The target is a protein from Atribacterota that contains the N-terminal domain of a PadR transcription regulator. Its site spans a helical surface of aromatic and basic residues and an adjoining region of strands and loops.

Target sequence: MTNTVQNFPSGRPGVQRILEPILLLFLTEKPSYGYELLERIRNVIPGWEEPDVGALYRFLRRLEKEQLLISNWSVEKIGPARRVYHITECGKKYLQLWMERLEKNRQLIDSILDHYKKIDISKTPKN

The starting design is a helical minibinder of 90 residues: SLEDRVEKIDDLEDLIDEVEDEDFADALEELLNRAHKAAFDIDIPVSEAVKEARERGEEVDPEEVADEFLAELEKEFRKEAVEIIKKYAQ

Computed backbone of the complex, before any changes:
């Protein structure tokens, strides 16, 4: 089985590829429709006031095309019809790979910051 | 031609990365964002169509209704993409 390995995009700050594991994480908790996912993101991830719905749609479409999600329409007798997204078993495995990558990145960041804290910049050579 | 490269609205993502003219790229990005927002909001017209059909005693498949709305959306936004390309790619 081929593992999917991702690099974080460079050149543009923001929530590029990180939205993928966030969506998969929320769908692991429960199936959700699009605007419900926006609400869940806003409530859990501080600093996001208005997620870009176009970007959200693009990630959902990509994840479904890659079979990491599936969707179906709700058939409730009362209330609006909604497209509801569900994580697949492949999606859960992909999420696990993402979490392992994030843990390695966290450890690297911690090491860099710990090294910096040991340097007394006021005593370093001046150029 | 560039017009032939844009069959679906999502083809604009690749084109935007290749365009050097900032105004041209911005126009394409704005169109792409509007198209994706409209596609994200497709639940609204689908839900309305399903509700109306149920009130008439009819059954409809929401997936088929959604496919029809999305096809029309793609057609309309492709027309806009072609107009933008004609304006800037002279």
């Amino acid at each position: 089985m081929t593992n999917t390995v991702q690099n974080f995009p460079s050149g543009r700050p923001g929530v590029q590829r990180i939205l993928e594991p966030i969506l998969l994480l929320f769908l692991t908790e429960k199936p959700s429709y699009g605007y419900e996912l926006l609400e869940r993101i806003r409530n859990v991830i501080p600093g996001w006031e208005e997620p870009d719905v176009g970007a959200l749609y693009r990630f959902l479409r990509r994840l479904e095309k890659e079979q990491l999600l599936i969707s179906n329409w709700s058939v409730e007798k009362i209330g609006p019809a909604r497209r509801v997204y569900h994580i697949t078993e492949c999606g859960k495995k992909y999420l696990q790979l993402w979490m392992e990558r994030l843990e390695k990145n966290r450890q690297l960041i911690d090491s860099i910051l710990d090294h910096y804290k040991k340097i007394d910049i006021s005593k370093t050579p001046k150029n | 031609s560039l017009e032939d490269r844009v069959e679906k609205i999502d083809d604009l993502e690749d084109l935007i990365d290749e365009v050097e003219d900032e105004d041209f790229a911005d126009a394409l990005e704005e169109l792409l964002n509007r198209a994706h927002k409209a596609a994200f909001d497709i639940d609204i017209p689908v839900s309305e169509a399903v509700k109306e059909a149920r009130e008439r005693g009819e059954e409809v498949d929401p997936e088929e209704v959604a496919d029809e709305f999305l096809a029309e959306l793609e057609k309309e936004f492709r027309k806009e993409a072609v107009e933008i390309i004609k304006k800037y790619a002279q």

All structures and binding outcomes described here come from computation, and none has been measured.

Initially, the binder's second helix lies against target Y35, V53, Y57 and R58, and joins the third helix around target W73. The first helix contributes a salt bridge to target R61. Each variant is built on the best design so far, the incumbent, and compared with it. Substitutions and residues belong to the binder unless marked as the target's.

The first variant makes H to Y at position 36, D to Y at position 41 and L to E at position 70. H36 rests on target Y57 and R58, D41 hydrogen-bonds to target Y35, and L70 has no stable partner. Together, the substitutions help predicted binding, and all are carried forward. Y36 adds target G54 to its contacts, Y41 settles on target V53, and E70 pairs with target R83 in place of E63. E13 and E29 also gain salt bridges to target R58. Broader packing and charge pairing may both contribute.

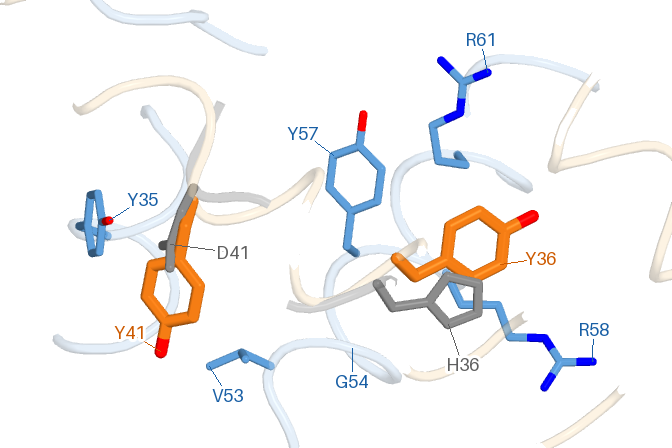
H to Y at position 36 and D to Y at position 41 near target Y35, V53, Y57 and R58, with old side chains gray, new ones orange and target residues blue. Each close-up shows one of several predicted models, with close polar atoms joined by dashes; the text follows the consensus of the predictions, so the two can differ.

The next variant combines F to H at position 40, I to L at position 42, S to T at position 47 and K to E at position 51. F40 sits among target G34, V53, L56 and Y57, I42 meets target W73, S47 meets target P80 and A81, and K51 has no lasting contact. In the incumbent, this set seems strongly unfavorable to predicted binding. H40 loses target L56 and L42 only grazes target W73, suggesting poorer hydrophobic packing.

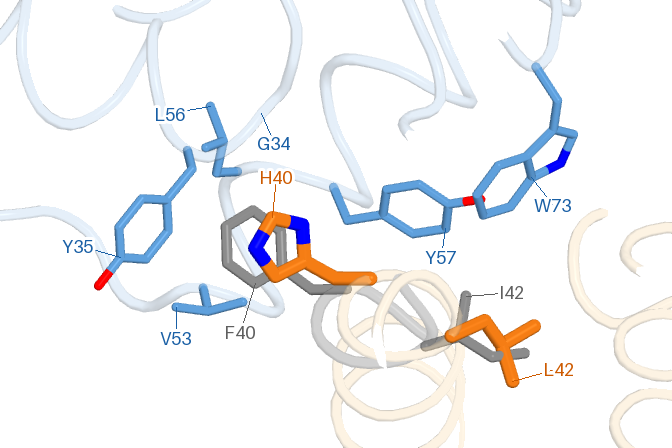
F to H at position 40 and I to L at position 42, with target V53, L56, Y57 and W73.

L to W at position 32 comes with A to F at position 39, V to W at position 46 and A to I at position 66. L32 brushes target R58, A39 touches target Y57, and V46 and A66 adjoin target W73. Applied to the incumbent, these substitutions strongly disfavor predicted binding. No reliable complex emerges, so crowding by the larger side chains is only a conjecture.

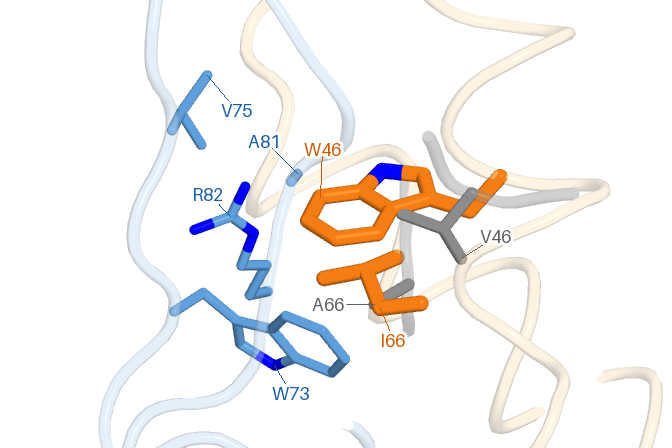
V to W at position 46 and A to I at position 66, beside target W73 and A81.

Consider F to S at position 40, I to L at position 44 and E to D at position 63. F40 covers the patch around target V53, I44 has no regular partner, and E63 touches target W73. The combination hurts predicted binding. S40 retains only target V53 and Y57, and D43 loses its hydrogen bond to the backbone of target R83. New hydrogen bonds, including one from D63 to target W73, apparently fail to compensate.

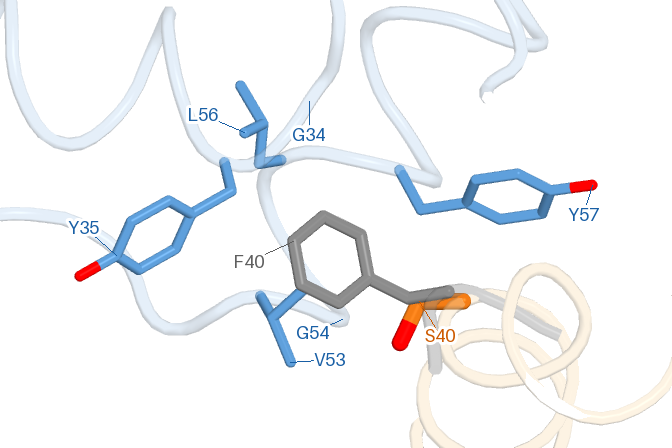
F to S at position 40, with target G34, V53, L56 and Y57.

Another variant makes D to S at position 10, Y to W at position 36 and Y to I at position 41. D10 pairs with target R61, Y36 lies on target G54, Y57 and R58, and Y41 on target V53. Placed in the incumbent, these appear highly unfavorable to modelled binding. The binder cannot be positioned with confidence, leaving no contacts to explain the result.

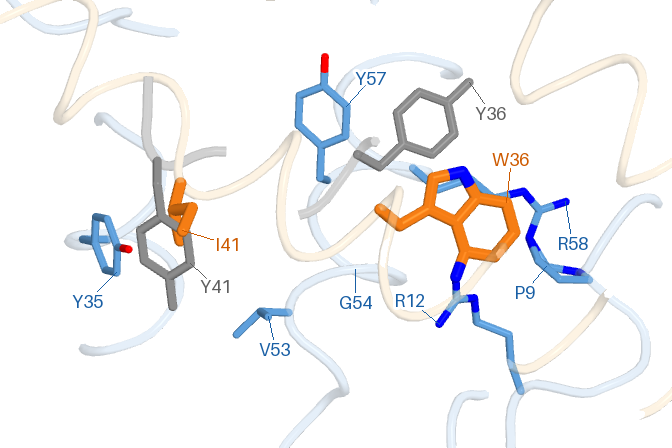
Y to W at position 36 and Y to I at position 41, near target V53, Y57 and R58.

D to Q at position 10 accompanies Y to S at position 36 and S to I at position 47. The original residues supply, respectively, the salt bridge to target R61, packing around target Y57 and a hydrogen bond to the backbone of target A81. Applied to the incumbent, the set disfavors predicted binding. Q10 scarcely reaches target R61, S36 hydrogen-bonds to target R58 but leaves target Y57, and I47 packs without the hydrogen bond. Any of these losses could matter.

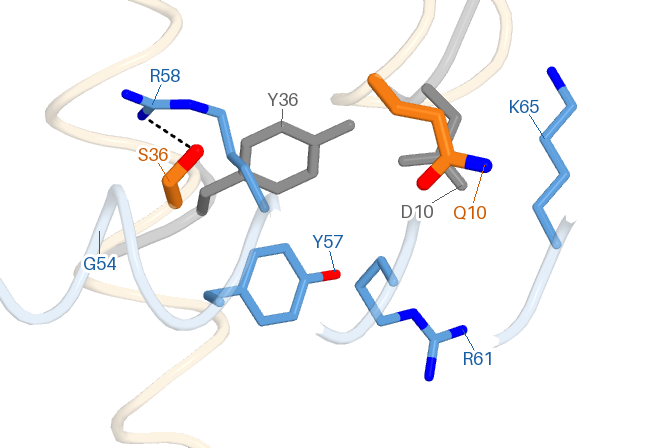
Y to S at position 36 and D to Q at position 10, with target Y57, R58, R61 and K65.

Take next F to K at position 40, D to Y at position 43, I to M at position 44 and E to M at position 70. F40 occupies its hydrophobic patch, D43 contacts target W73 and R83, I44 lacks a steady partner, and E70 pairs with target R83. The substitutions greatly hurt predicted binding. No dependable arrangement results, though a charge on a nonpolar patch and the removal of two acids are plausible liabilities.

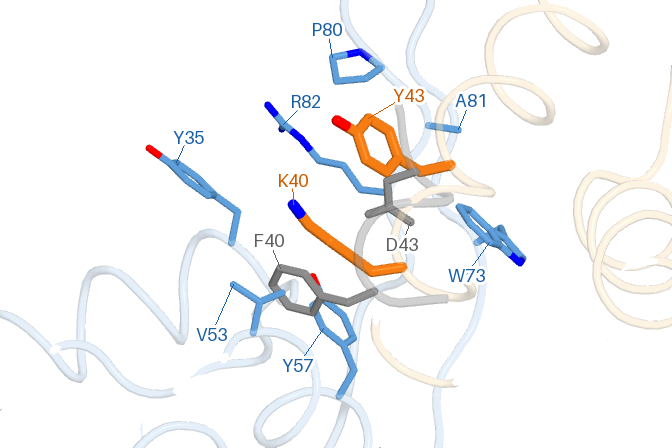
F to K at position 40 and D to Y at position 43, near target V53, Y57, W73 and R82.

The following variant joins L to Q at position 32, F to H at position 40 and P to S at position 62. L32 skims target R58, F40 packs around target V53, and P62 meets target W73 and A81. Within the incumbent, these seem very unfavorable to computed binding. The binding geometry is uncertain, but all three substitutions add polarity and may weaken nonpolar packing.

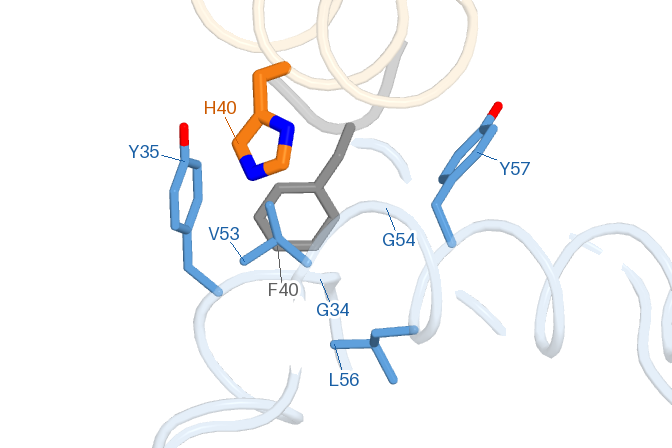
F to H at position 40, overlaid on the earlier design's pose beside target V53, L56 and Y57.

E to L at position 13 is combined with N to L at position 33, I to F at position 44 and P to I at position 62. E13 forms salt bridges with target R58 and R62, P62 touches target W73 and A81, and the other two have no persistent contacts. Applied to the incumbent, the set favors predicted binding, and all four are retained. L13 lies against target R61 and R62, hydrogen-bonding to the latter through its own backbone. L33 reaches target G54 and A55, I62 keeps the proline's partners, and F44 remains unengaged. D14 gains salt bridges to target R62 and K65, so added packing and redistributed charge pairs may share the credit.

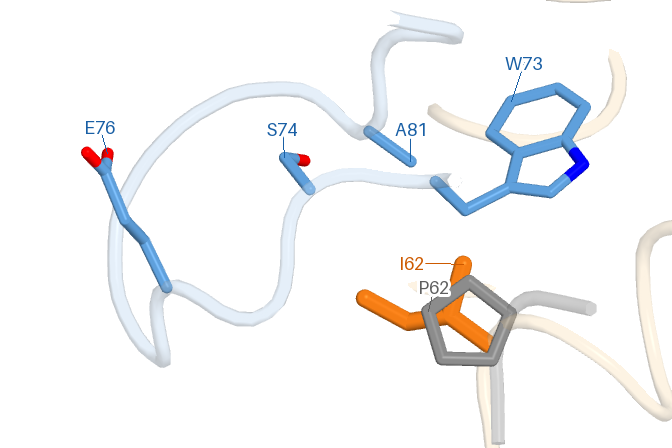
P to I at position 62, with target W73, S74, E76 and A81.

We turn to L to M at position 13 and E to R at position 29. L13 contacts target R61 and R62, while E29 pairs with target R12 and R58. The pair hurts predicted binding. M13 merely brushes target R58, R29 finds no stable partner, and D14 loses target R62. Placing a positive charge near the target's arginines is probably part of the cost.

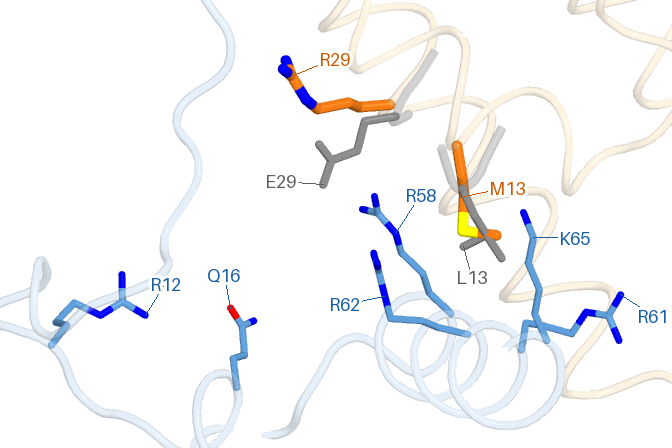
L to M at position 13 and E to R at position 29, near target R12, R58, R61 and R62.

A further variant makes D to Y at position 10, K to A at position 37, I to Y at position 62 and E to W at position 70. The two acids pair with target R61 and R83, K37 touches target V53, and I62 touches target W73 and A81. In the incumbent, this combination appears strongly unfavorable to predicted binding. Without a credible model of the complex, the loss of both salt bridges is only a possible cause.

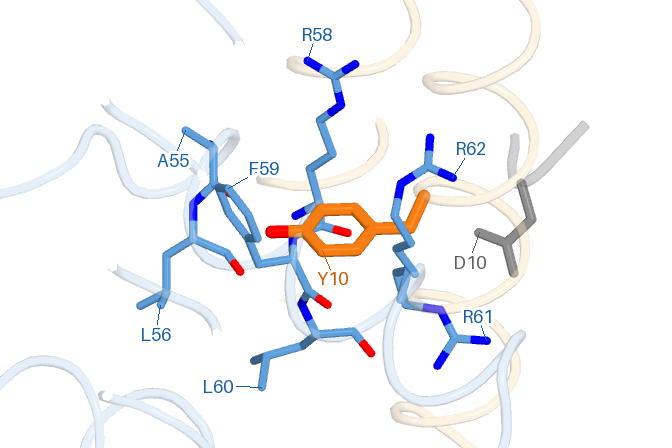
D to Y at position 10, overlaid on the earlier design's pose near target R58, R61 and R62.

D to I at position 10 comes with L to Y at positions 13 and 33 and F to Y at position 40. D10 and L13 both engage target R61, L33 covers target G54 and A55, and F40's patch here includes target Y35. Applied to the incumbent, these heavily disfavor modelled binding. The binder's placement is unresolved, and so is the cause.

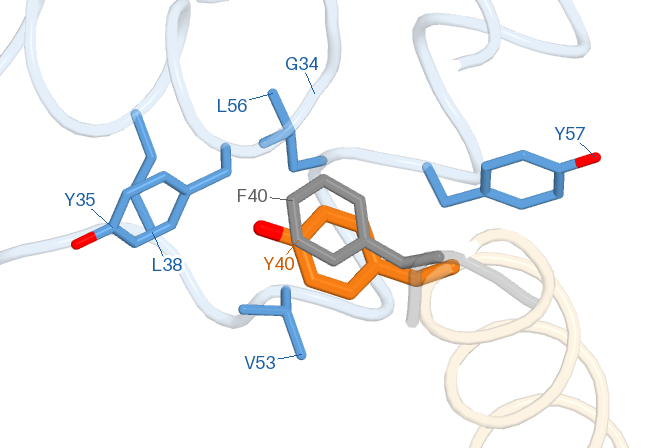
F to Y at position 40, among target G34, Y35, L38, V53, L56 and Y57.

Consider now L to F at position 33 and A to I at position 39. L33 lies on target G54 and A55, and A39 on target Y57. The pair greatly hurts predicted binding. F33 keeps only target G54 and I39 still meets target Y57, while L13 loses target R61 and R62. The extra bulk may hold the binder's first helix away from the site.

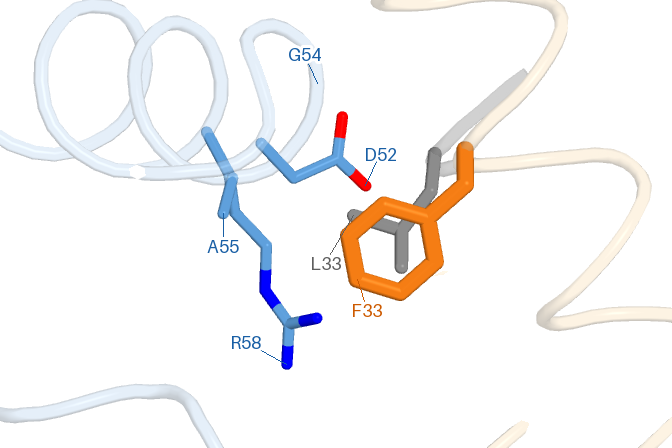
L to F at position 33, with target D52, G54, A55 and R58.

The next set is F to L at position 40, D to E at position 43, S to I at position 47 and R to W at position 54. F40 fills its usual patch, while the others hydrogen-bond to the target's backbone: D43 at target R83, S47 at target A81, and R54 at target E76 and K77. Placed in the incumbent, the set seems highly unfavorable to predicted binding. No trustworthy pose is obtained, perhaps because such bonds need polar groups at precise distances.

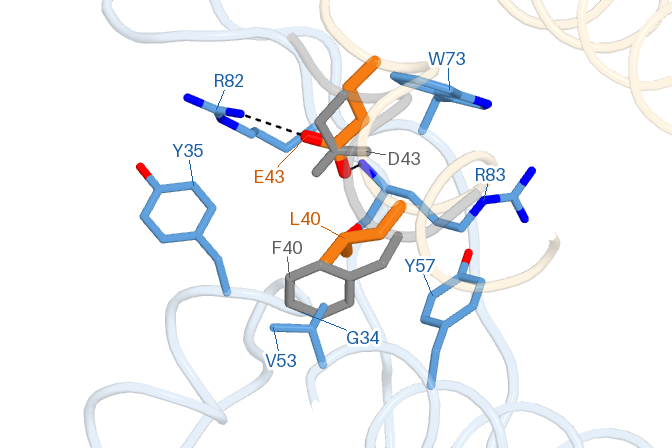
F to L at position 40 and D to E at position 43, near target Y35, Y57, W73 and R83.

L to D at position 13 is paired with K to R at position 37. L13 rests against target R61 and R62, and K37 against target V53. Applied to the incumbent, the pair favors predicted binding, and this variant becomes the incumbent. D13 forms salt bridges with target R58 and R62, although D14 loses the latter. R37 keeps target V53 and adds a salt bridge to target D52. Better charge complementarity is the likely reason, but neither substitution is isolated.

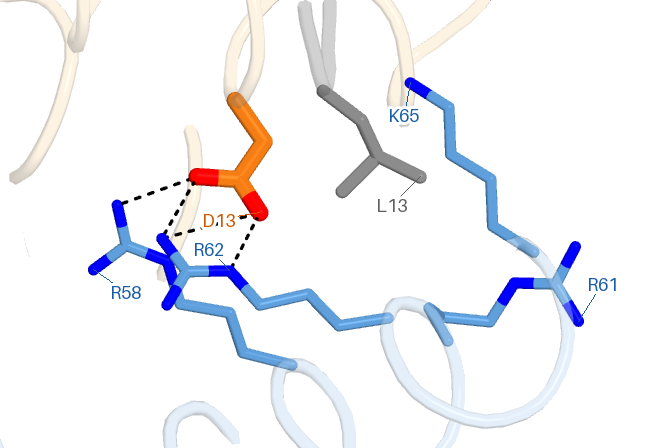
L to D at position 13, with target R58, R61, R62 and K65.

Take I to L at position 42, A to G at position 66 and E to K at position 83. I42 and A66 both touch target W73, whereas E83 has no consistent contact. These leave predicted binding essentially unchanged and are not adopted. L42 still packs against target W73, but G66 hardly reaches it. New hydrogen bonds to that tryptophan from E63 and E70 may offset packing lost here and at target L56 and A81.

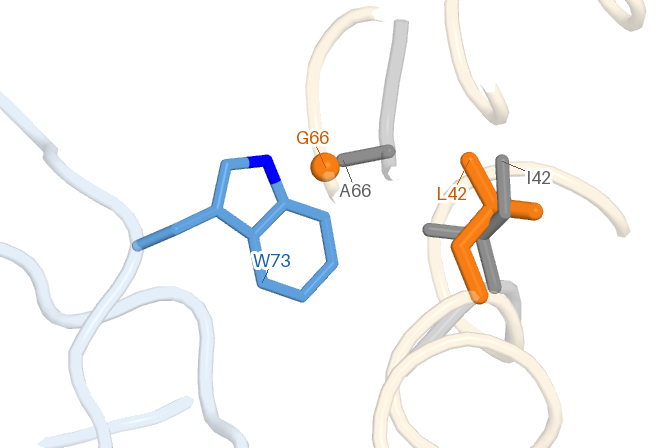
I to L at position 42 and A to G at position 66, beside target W73.

Another variant makes Y to F at position 36, F to Y at position 40 and E to N at position 70. Y36 spans target G54, Y57, R58 and R61, F40 spans target G34, Y35, V53, L56 and Y57, and E70 pairs with target R83. Within the incumbent, these appear very unfavorable to computed binding. F36 preserves its contacts, but Y40 loses target Y35 and L56, and N70 disengages. The patch may accommodate a hydroxyl poorly, although the missing salt bridge could also be responsible.

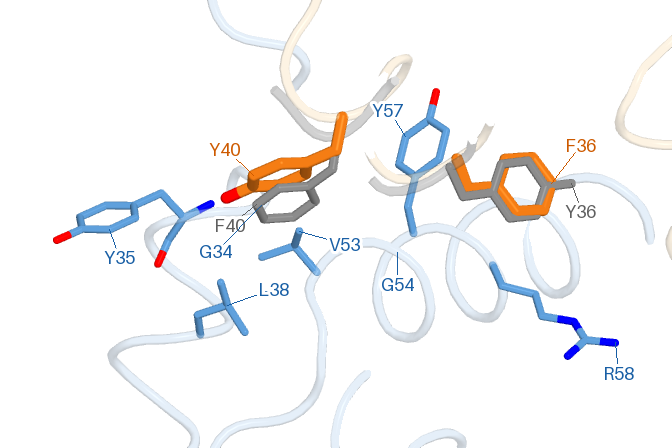
F to Y at position 40 and Y to F at position 36, with target Y35, V53, Y57 and R58.

D to N at position 10 accompanies E to L at position 20 and F to R at position 40. D10 pairs with target R61, E20 sits in a loop without a steady partner, and F40 covers its patch. Applied to the incumbent, the set strongly disfavors predicted binding. N10 only grazes target R61 and K65, L20 stays unengaged, and R40 loses target G34 and L56. Lost charge pairing and poorer packing probably combine.

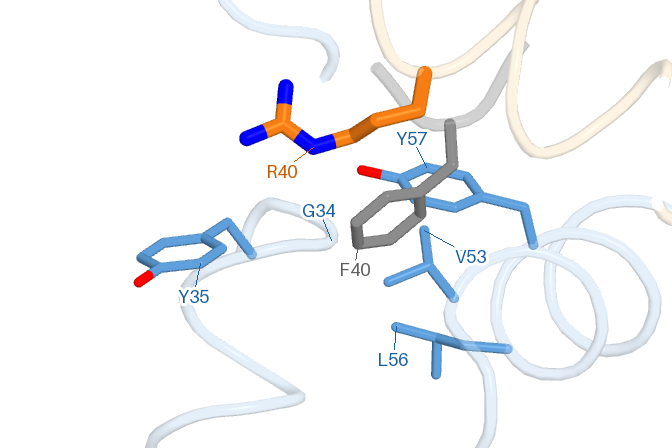
F to R at position 40, with target G34, Y35, V53, L56 and Y57.

Consider Y to D at position 36 and E to L at position 70. Y36 lies along the target helix bearing Y57 and R61, and E70 pairs with target R83. The two hurt predicted binding. D36 keeps its neighbors and forms a salt bridge with target R61, but L70 scarcely meets target R83, and D14 loses target K65. The new charge pair apparently does not repay these losses.

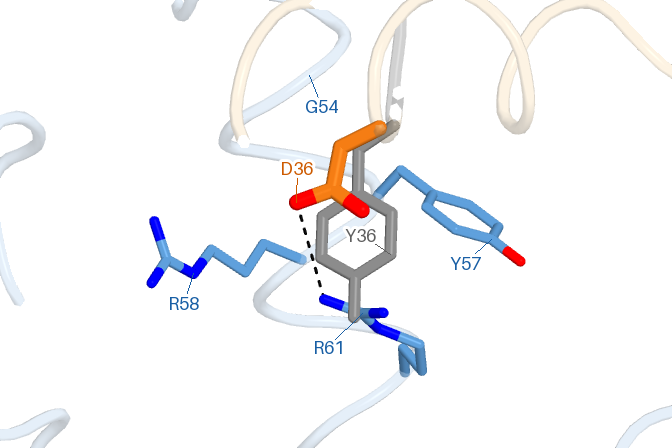
Y to D at position 36, with target G54, Y57, R58 and R61.

The best design overall is the variant that introduces D13 and R37, which also inherits L33, Y36, Y41, F44, I62 and E70. Its interface is modelled with confidence, and its predicted binding is far better than that of the starting design.

Final sequence: SLEDRVEKIDDLDDLIDEVEDEDFADALEELLLRAYRAAFYIDFPVSEAVKEARERGEEVDIEEVADEFEAELEKEFRKEAVEIIKKYAQ

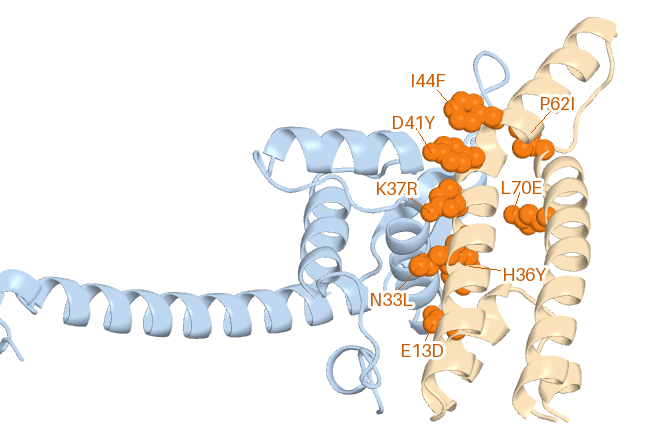
The final complex, with the target pale blue, the binder pale orange and side chains that differ from the start as orange spheres.

The predictions favor an aromatic center on the binder's second helix. F40 covers target G34, Y35, V53, L56 and Y57, supported by Y36, Y41 and, in the final model, F44. Every variant replacing F40 or Y36 fares worse, though always alongside other substitutions. Around target W73, the preferred design places the aliphatic I42, V46, I62 and A66, while the polar D43, S47 and R54 hydrogen-bond to the nearby target backbone.

At the periphery, the predictions favor complementary charges: acids at positions 10, 13, 14 and 29 facing target R58, R61, R62 and K65, glutamate at position 70 facing target R83, and arginine at position 37 facing target D52. Position 13 allows some latitude, since leucine there also appears in an improved variant. As far as combined substitutions can show, the predictions argue against removing the acids at positions 10, 29 and 70, disturbing the hydrogen bonds to the target backbone, or adding further bulk at positions 32, 33, 39, 46 and 66.